A tryptophan on a helix was the landmark of this site on RusA, a bacterial endodeoxyribonuclease. Near it ran the target's N-terminal strand, with a charged patch beyond. Nobody measured binding here: every structure and outcome below came from a prediction model.

Target sequence: MITLILPYPISANRYWAHRIVRPKGGKPMALTYITPEAKSYKQQVAWHCKAAGILEPIAGRVHIDIKLYPKRPLDWAKRAAKNPEGWDDDVMCLDLDNVNKVLLDSLKDVAIQDDKWVRKITAERMEPDGEARLVVTIRQLKLPAAQNQLFEEVA

Starting minibinder, 63 residues: QAKLVMGFRLPNGIYFFFRVKGNKITIKFFRPDPKKMNKKEKKEFLKEAKKYYKIIKREIKKR

Predicted complex (target, then binder):
């Protein structure tokens, strides 16, 4: 189990770009590509993985737990006093589905082999507590049959 | 044991990571090497390291 405290992600609109191209004799086509900002974010993710000892993608099934922290506003205490349970609903924050797409792309071929191996994904928007960040925990999942064999390690 | 990693890149190109294993917090993977930092770079590193140390302590408490 490995937890990475990553920089707050860029939005999907800033991660991917597209342009219309016209192949010779063909109809217009959309070409999708990643932006310079996306390349920079992927590089930072790869560094965190390397620093955590992930030198190659984790084999097999994984659970990815995602906690998205928006930046805490300076007037948070005033807001919380007025509405203790809902004060952070108005805090600017990226949508979880956008964050999931960006994060999974950044982890592919670095910490995970492919999106198909993500058997469980858990994502939560967190109450702000200071700095904006993305906290990711990656767990390798066991196969049911192998789990039974592990209980018989002493023979 | 679970590993917790937080990295930071300074505007001057310095990279550092906090790594937590058990109850130990260490700094790994600098650029440039901390022994080769000038006085200005050391001051900036210490300022940012204190900021991010608070973040990693907060995350440890949540575990």
């Amino acid at each position: 189990m490995i937890t990475l405290i990553l920089p707050y992600p860029i939005s999907a609109n800033r991660y991917w770009a597209h342009r219309i191209v016209r192949p010779k004799g063909g109809k217009p086509m959309a070409l999708t590509y990643i932006t310079p900002e996306a390349k920079s974010y992927k590089q930072q993710v790869a560094w965190h993985c390397k620093a955590a000892g992930i030198l190659e993608p984790i084999a097999g099934r994984v659970h990815i737990d995602i906690k998205l922290y928006p930046k805490r506003p300076l007037d948070w205490a005033k807001r919380a006093a007025k509405n203790p349970e809902g004060w952070d609903d108005d805090v600017m924050c990226l949508d979880l589905d956008n964050v999931n797409k960006v994060l999974l792309d950044s982890l592919k071929d670095v910490a995970i082999q492919d999106d198909k191996w993500v058997r469980k994904i858990t994502a939560e928007r967190m109450e702000p507590d200071g700095e904006a960040r993305l906290v990711v925990t990656i767990r390798q999942l066991k196969l049911p049959a192998a789990q039974n064999q592990l209980f018989e390690e002493v023979a | 044991q679970a590993k917790l990693v937080m990295g930071f890149r300074l505007p001057n190109g310095i990279y550092f990571f906090f790594r937590v294993k058990g109850n130990k917090i260490t700094i790994k993977f600098f650029r440039p090497d901390p022994k080769k930092m000038n006085k200005k770079e050391k001051k900036e590193f210490l300022k940012e390291a204190k900021k991010y140390y608070k973040i990693i302590k907060r995350e440890i408490k949540k575990r």

The binder's first strand paired with the target's, through backbone hydrogen bonds from binder K3 and V5 to target T3 and I5. Binder R9, Y15 and F17 lay against the tryptophan, W47, while the binder's helix reached target Y69, D129, E131 and R133. Each design was compared with the parent sequence, meaning the best one so far, initially this starting binder.

The first design combined M6->A, R9->M and R63->Q, which the model said likely had no effect on binding. Binder A6 still touched target I5, M9 replaced arginine against W47, and Q63 made a hydrogen bond to target T3. Binder V5 and I55 picked up contacts with target H48 and I5, respectively, while R19 lost its bond to the backbone of target A51. These shifts may have cancelled or simply mattered little, and the parent sequence stayed.

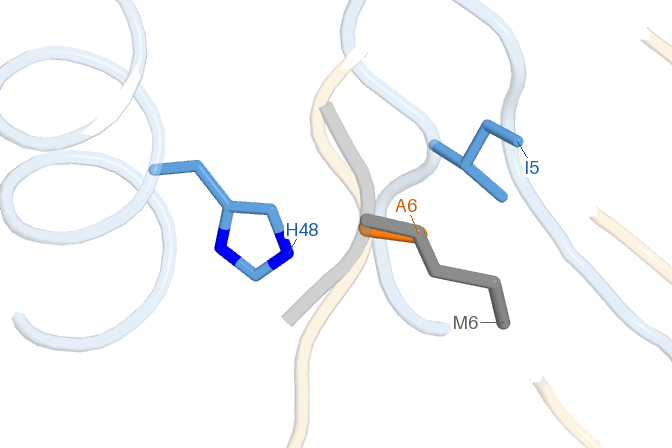
M6->A beside target I5 and H48, with the old side chain in gray, the new one in orange and target residues in blue. Throughout, dashed lines are the polar contacts of just the one model drawn; a bond that most other predictions lack is treated as absent in the text.

Introducing Y15->A and R63->Q left the predicted affinity about where it was. Alanine still reached target W47, suggesting that the tyrosine ring was dispensable. Binder R63 had only grazed target M1 and T3, and this time the glutamine found no lasting contact. Neither mutation was kept.

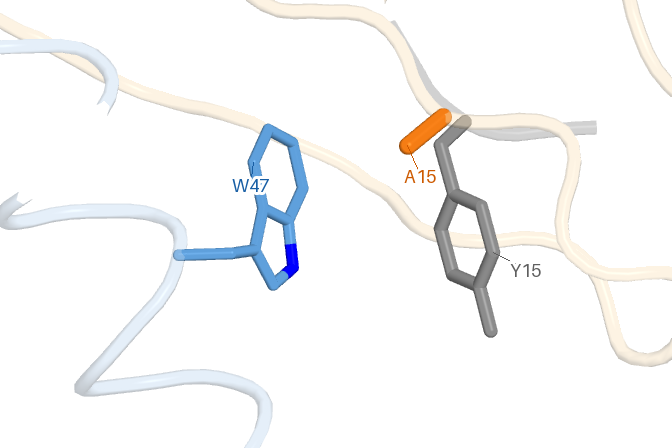
Y15->A next to target W47.

For V5->W, G7->L and R9->W, predicted affinity was far lower than that of the parent sequence. Binder V5 had sat against target A51 and A52, G7 had made a backbone hydrogen bond to target H48, and R9 had leaned on W47. The model could no longer place the binder reliably. Added bulk where valine and glycine had fitted could have pushed the paired strands apart.

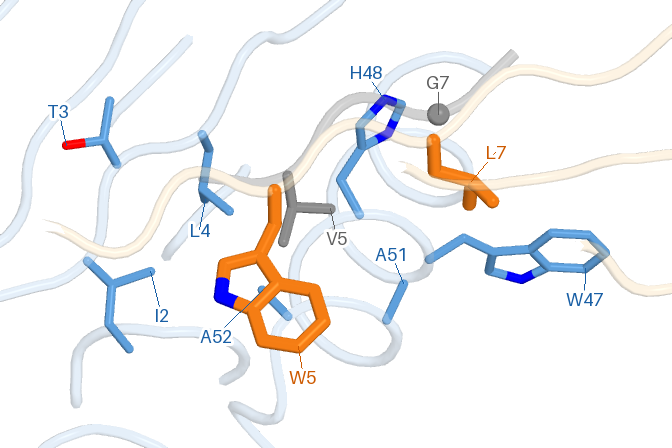
V5->W and G7->L among target I2, T3, L4, W47, H48, A51 and A52.

With V5->T, G7->K and K62->N engineered in, the binder was predicted to be a much looser partner. Threonine put a hydroxyl where valine had met the target's alanines, and lysine added a long side chain near target H48. Binder K62 had made a salt bridge with target D129 and a hydrogen bond to Y69, and neutral asparagine could not supply that charge. No dependable complex emerged, and any of the three could have been responsible.

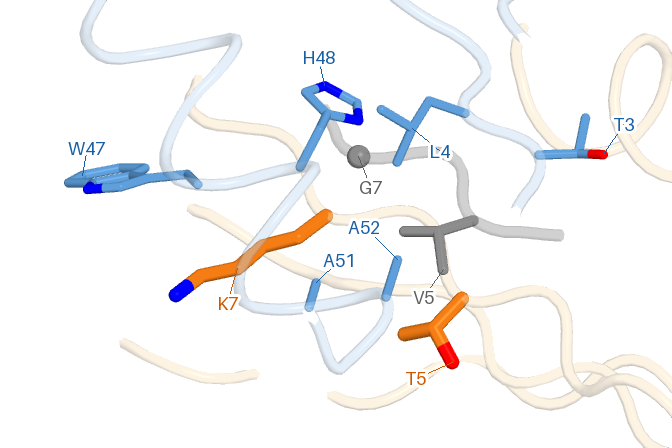
V5->T and G7->K with target T3, L4, W47, H48, A51 and A52.

When the binder carried R19->Q, I55->V and E59->P, its expected affinity fell sharply, and its placement became uncertain. Binder R19 had bonded to the backbone of target A51, I55 had rested on E131 and R133, and E59 had touched I5 while forming a salt bridge with R133. Proline was a natural suspect, since it removed that charge and tends to disrupt helices.

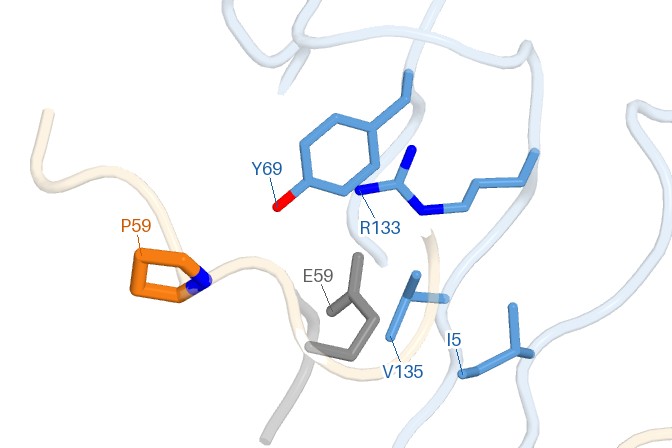
E59->P laid onto the parent's pose, near target I5, Y69, R133 and V135.

The design with F17->Y, I55->A and R63->M was predicted to bind far less readily. Binder F17 had covered target W47 and A51, where a new hydroxyl may have been awkward, and alanine offered less surface than I55 had presented to target E131 and R133. With no trustworthy arrangement to inspect, I would suspect those two ahead of position 63, which had hardly been in contact.

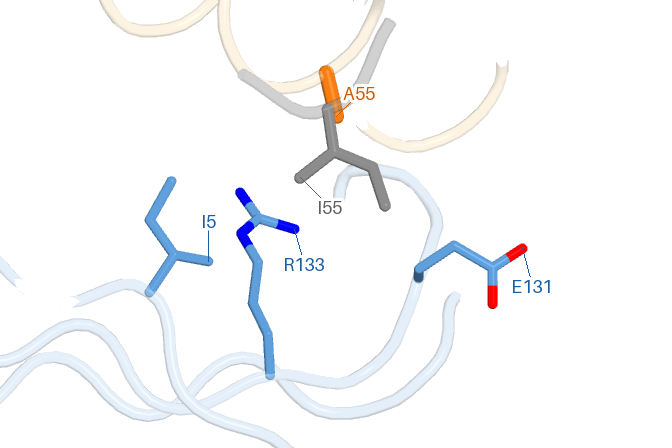
I55->A superimposed on the parent's pose, with target I5, E131 and R133.

According to the model, L4->V, M6->W and R19->L likely diminished binding. Binder L4 had lain against target T3 and I5, with M6 also on I5, so this design shrank one side chain on the pairing strand and enlarged another. Leucine also lacked the groups R19 had used to bond to target A51. The binder had no well-defined position, so any mismatch in shape remained a guess.

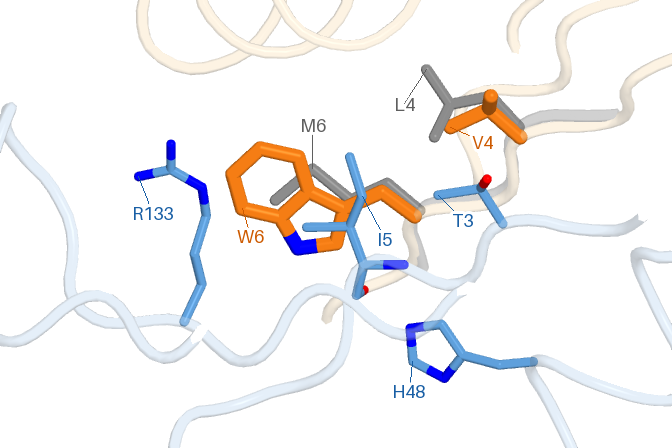
M6->W and L4->V near target T3, I5, H48 and R133.

Putting in M6->V, Y15->M and F17->M lowered the predicted affinity and left the docking unresolved. Both aromatic rings beside target W47 became flexible chains, and valine replaced methionine against target I5. Since alanine had been tolerated at binder positions 6 and 15, losing F17 looked the likeliest cause, although it was not tested alone.

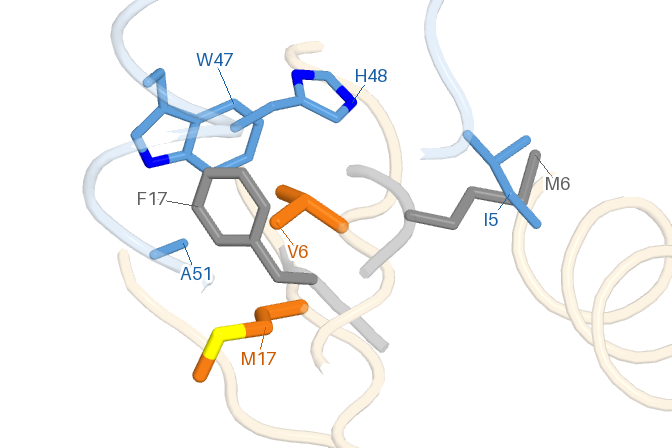
M6->V and F17->M with target I5, W47, H48 and A51.

The K3->L and L4->K design came out far below the parent sequence in computed affinity, without a credible binding mode. Binder K3 had paired with target T3 and hydrogen-bonded to the backbone of A52, while L4 had covered T3 and I5. The swap preserved net charge but moved the lysine onto the nonpolar contact with target I5, which may have been costly.

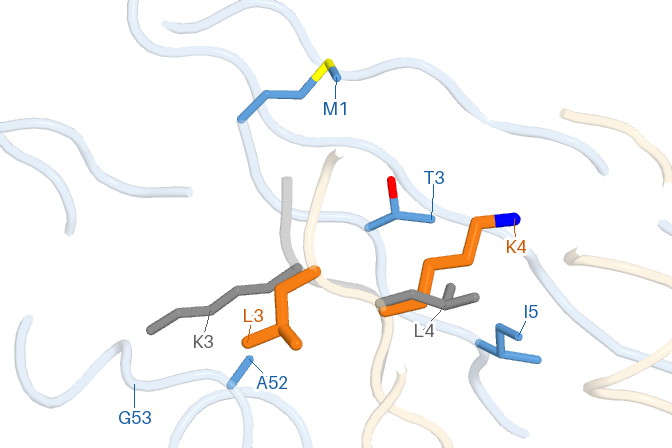
K3->L and L4->K alongside target M1, T3, I5, A52 and G53.

Given K3->N, V5->I and E59->M, the model made the binder a far weaker partner and could not settle where it sat. Asparagine is a poor strand former, and it replaced a residue paired with target T3. Isoleucine added a carbon at the snug contact with target A51 and A52, while methionine could not keep the salt bridge to target R133. All three were plausible liabilities.

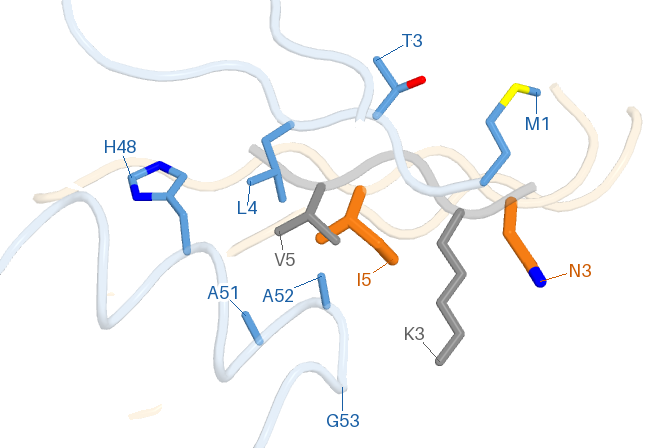
V5->I and K3->N among target M1, T3, L4, H48, A51, A52 and G53.

With F29->Y and E59->L on board, expected affinity dropped steeply and no convincing complex formed. Leucine might have continued E59's contact with target I5, but not its charge pairing with R133. Binder F29, on the third strand, had made no persistent target contact, so any effect of its new hydroxyl was probably indirect.

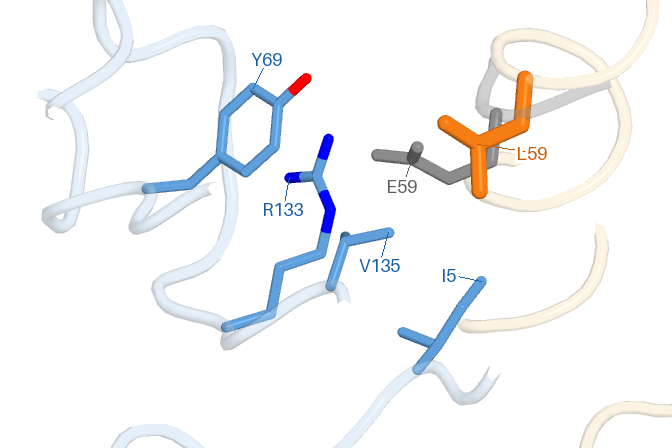
E59->L near target I5, Y69, R133 and V135.

After L4->F and Y15->M, the binder was modelled as binding less readily, with its orientation in doubt. A rigid ring replaced the leucine on target T3 and I5, and may have fitted that surface poorly. Methionine beside target W47 had now appeared in two weaker designs, however, so it could not be cleared.

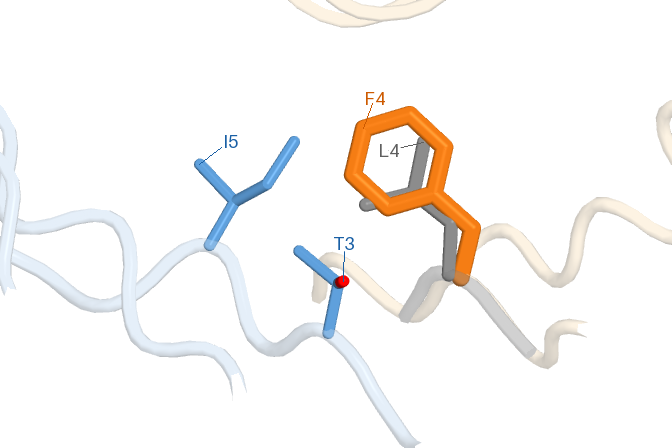
L4->F beside target T3 and I5.

The model indicated that L4->N, Y15->E and R19->K likely weakened binding a great deal. Asparagine and glutamate brought polar groups to the packing against target I5 and W47, respectively, and lysine shortened the side chain that had reached target A51. The complex was too uncertain to read, but the price of stripping water from those polar groups offered one explanation.

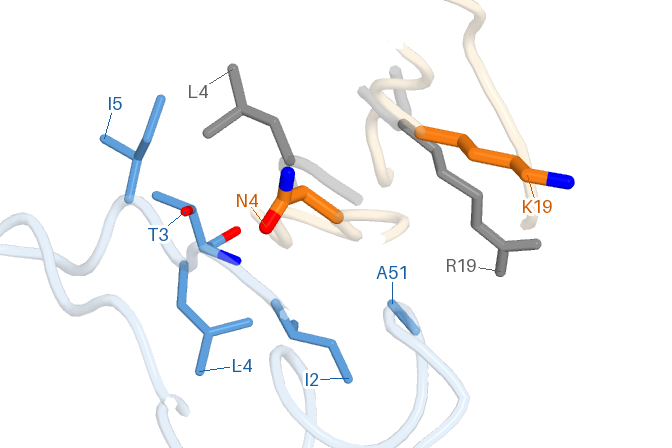
L4->N and R19->K overlaid on the parent's pose, with target I2, T3, L4, I5 and A51.

Introducing M6->N and F29->Y greatly reduced the predicted affinity, again leaving no reliable placement. Asparagine put an amide where methionine had met target I5, an unpromising match for a hydrocarbon side chain. Binder Y29 was also common to two much weaker designs, though the contacts offered no reason why it should matter.

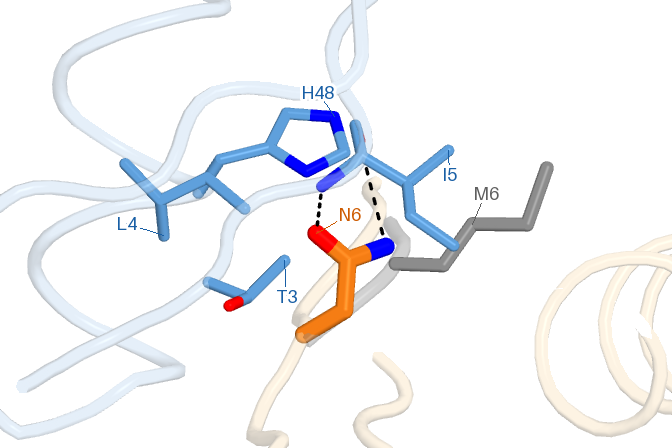
M6->N with target T3, L4, I5 and H48.

For V5->T with R58->K, computed affinity was much lower than for the parent sequence, and the binder's position was unclear. Both mutations looked conservative. Lysine retained the charge of binder R58, which had lain against target D129 and close to R133. Threonine retained valine's shape but made the contact with target A51 and A52 more polar. Given the earlier V5->T design, I suspected the threonine more.

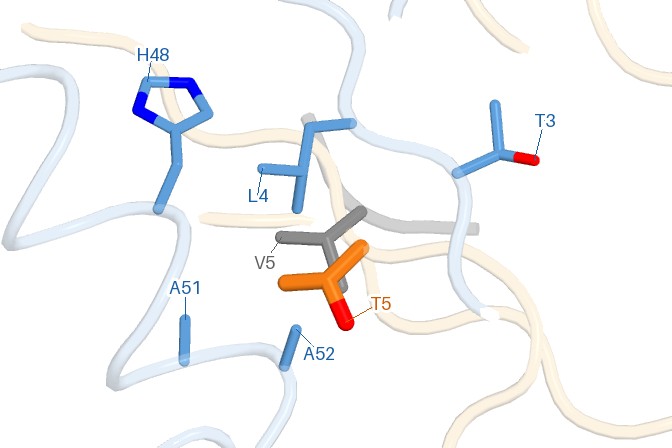
V5->T placed on the parent's pose, near target T3, L4, H48, A51 and A52.

Engineering in K3->I and M6->I gave a far tighter predicted partner, and this design became the parent sequence. Binder I3 exchanged lysine's hydrogen bond to target A52 for packing on it, and its backbone now paired with target M1 as well as T3. Binder I6 stayed on target I5. Binder V5 gained contacts with target L4 and H48, and Y15 bonded to target Q43, while R19 let go of A51.

Isoleucine is branched at its beta carbon and favors strands, so it may have steadied a longer pairing. Leucine at 3 and valine at 6 had appeared in weaker designs, but with other mutations, so neither isoleucine could be credited separately.

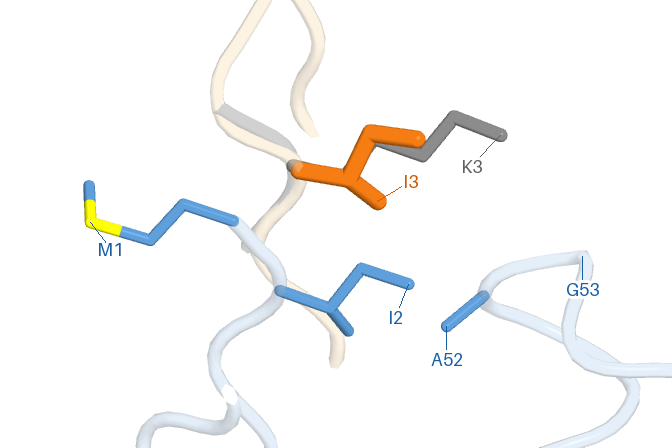
K3->I beside target M1, I2, A52 and G53.

Once that parent carried A2->N, L4->I and R9->M, its expected affinity rose, and all three were carried forward. Binder N2 rested on target M1, which alanine had only brushed, and I4 kept leucine's contacts with target T3 and I5. Binder R9 had scarcely reached target Q43, and M9 held no consistent contact. Binder V5 lost touch with target L4, while E59 no longer sat near the like-charged target D129. Less repulsion or a better-fitting strand could have contributed.

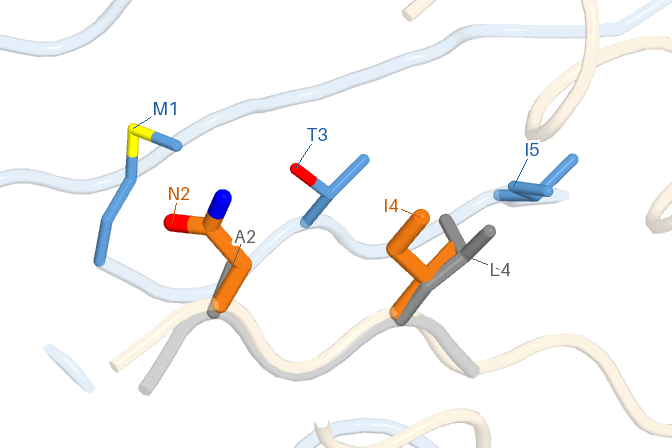
L4->I and A2->N with target M1, T3 and I5.

With Y15->A, I27->L and Y52->L added, the binder was predicted to bind more readily still, and these mutations were kept. In the parent, binder Y15 had both packed against target W47 and hydrogen-bonded to it; alanine retained only the packing. Binder V5 also lost its contact with target H48. Positions 27 and 52 had no stable target contact before or after, so the contacts did not explain the gain. Since Y15->A had earlier been part of a neutral design, an adjustment within the binder's own fold was possible.

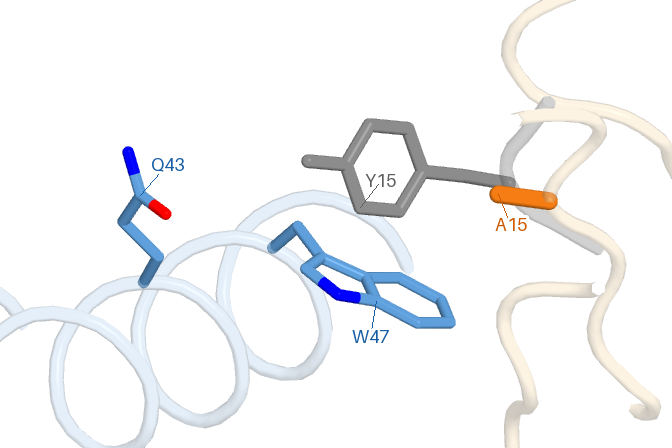
Y15->A near target Q43 and W47.

That design was the best overall, with a confidently modelled interface and predicted binding far stronger than at the start.

Final sequence: QNIIVIGFMLPNGIAFFFRVKGNKITLKFFRPDPKKMNKKEKKEFLKEAKKLYKIIKREIKKR

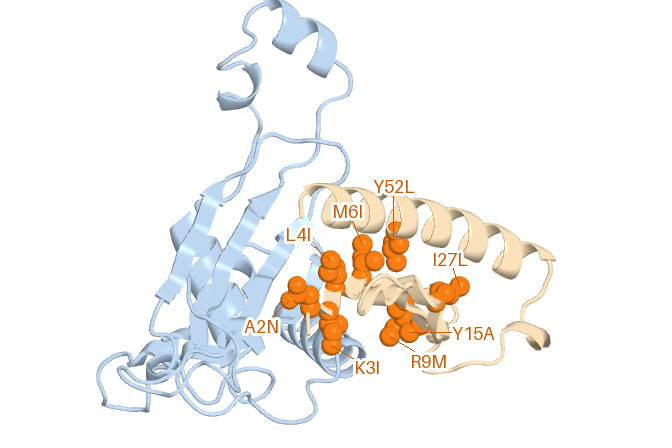
The whole final complex, with the target in pale blue, the binder in pale orange and side chains that differ from the start as orange spheres.

Above all, the predictions favored a nonpolar, beta-branched binder strand paired with target M1, T3 and I5. Isoleucine served at binder positions 3, 4 and 6, with valine at 5 against target A51 and A52 and glycine at 7 beside H48. Every design that altered V5 or G7, or put an aromatic or polar residue at 4 or 6, scored a weaker prediction, though always with accompanying mutations.

Around target W47, the favored surface was hydrophobic: binder F17 and F30, with M9 also touching in the final model and alanine sufficient at 15. Binder R19's bond to target A51 came and went, but no design that replaced the arginine did well.

On the binder's helix, the predictions favored I55 and I56 against target I5, and positive R58 and K62 paired with target D129. Binder E59 was worth keeping too, although its final contact was with target I5 and its starting salt bridge was gone. The changes to avoid, on this evidence, were crowding the paired strand, adding polar groups to its packing against target I5, and giving up F17 or the helix's charged contacts.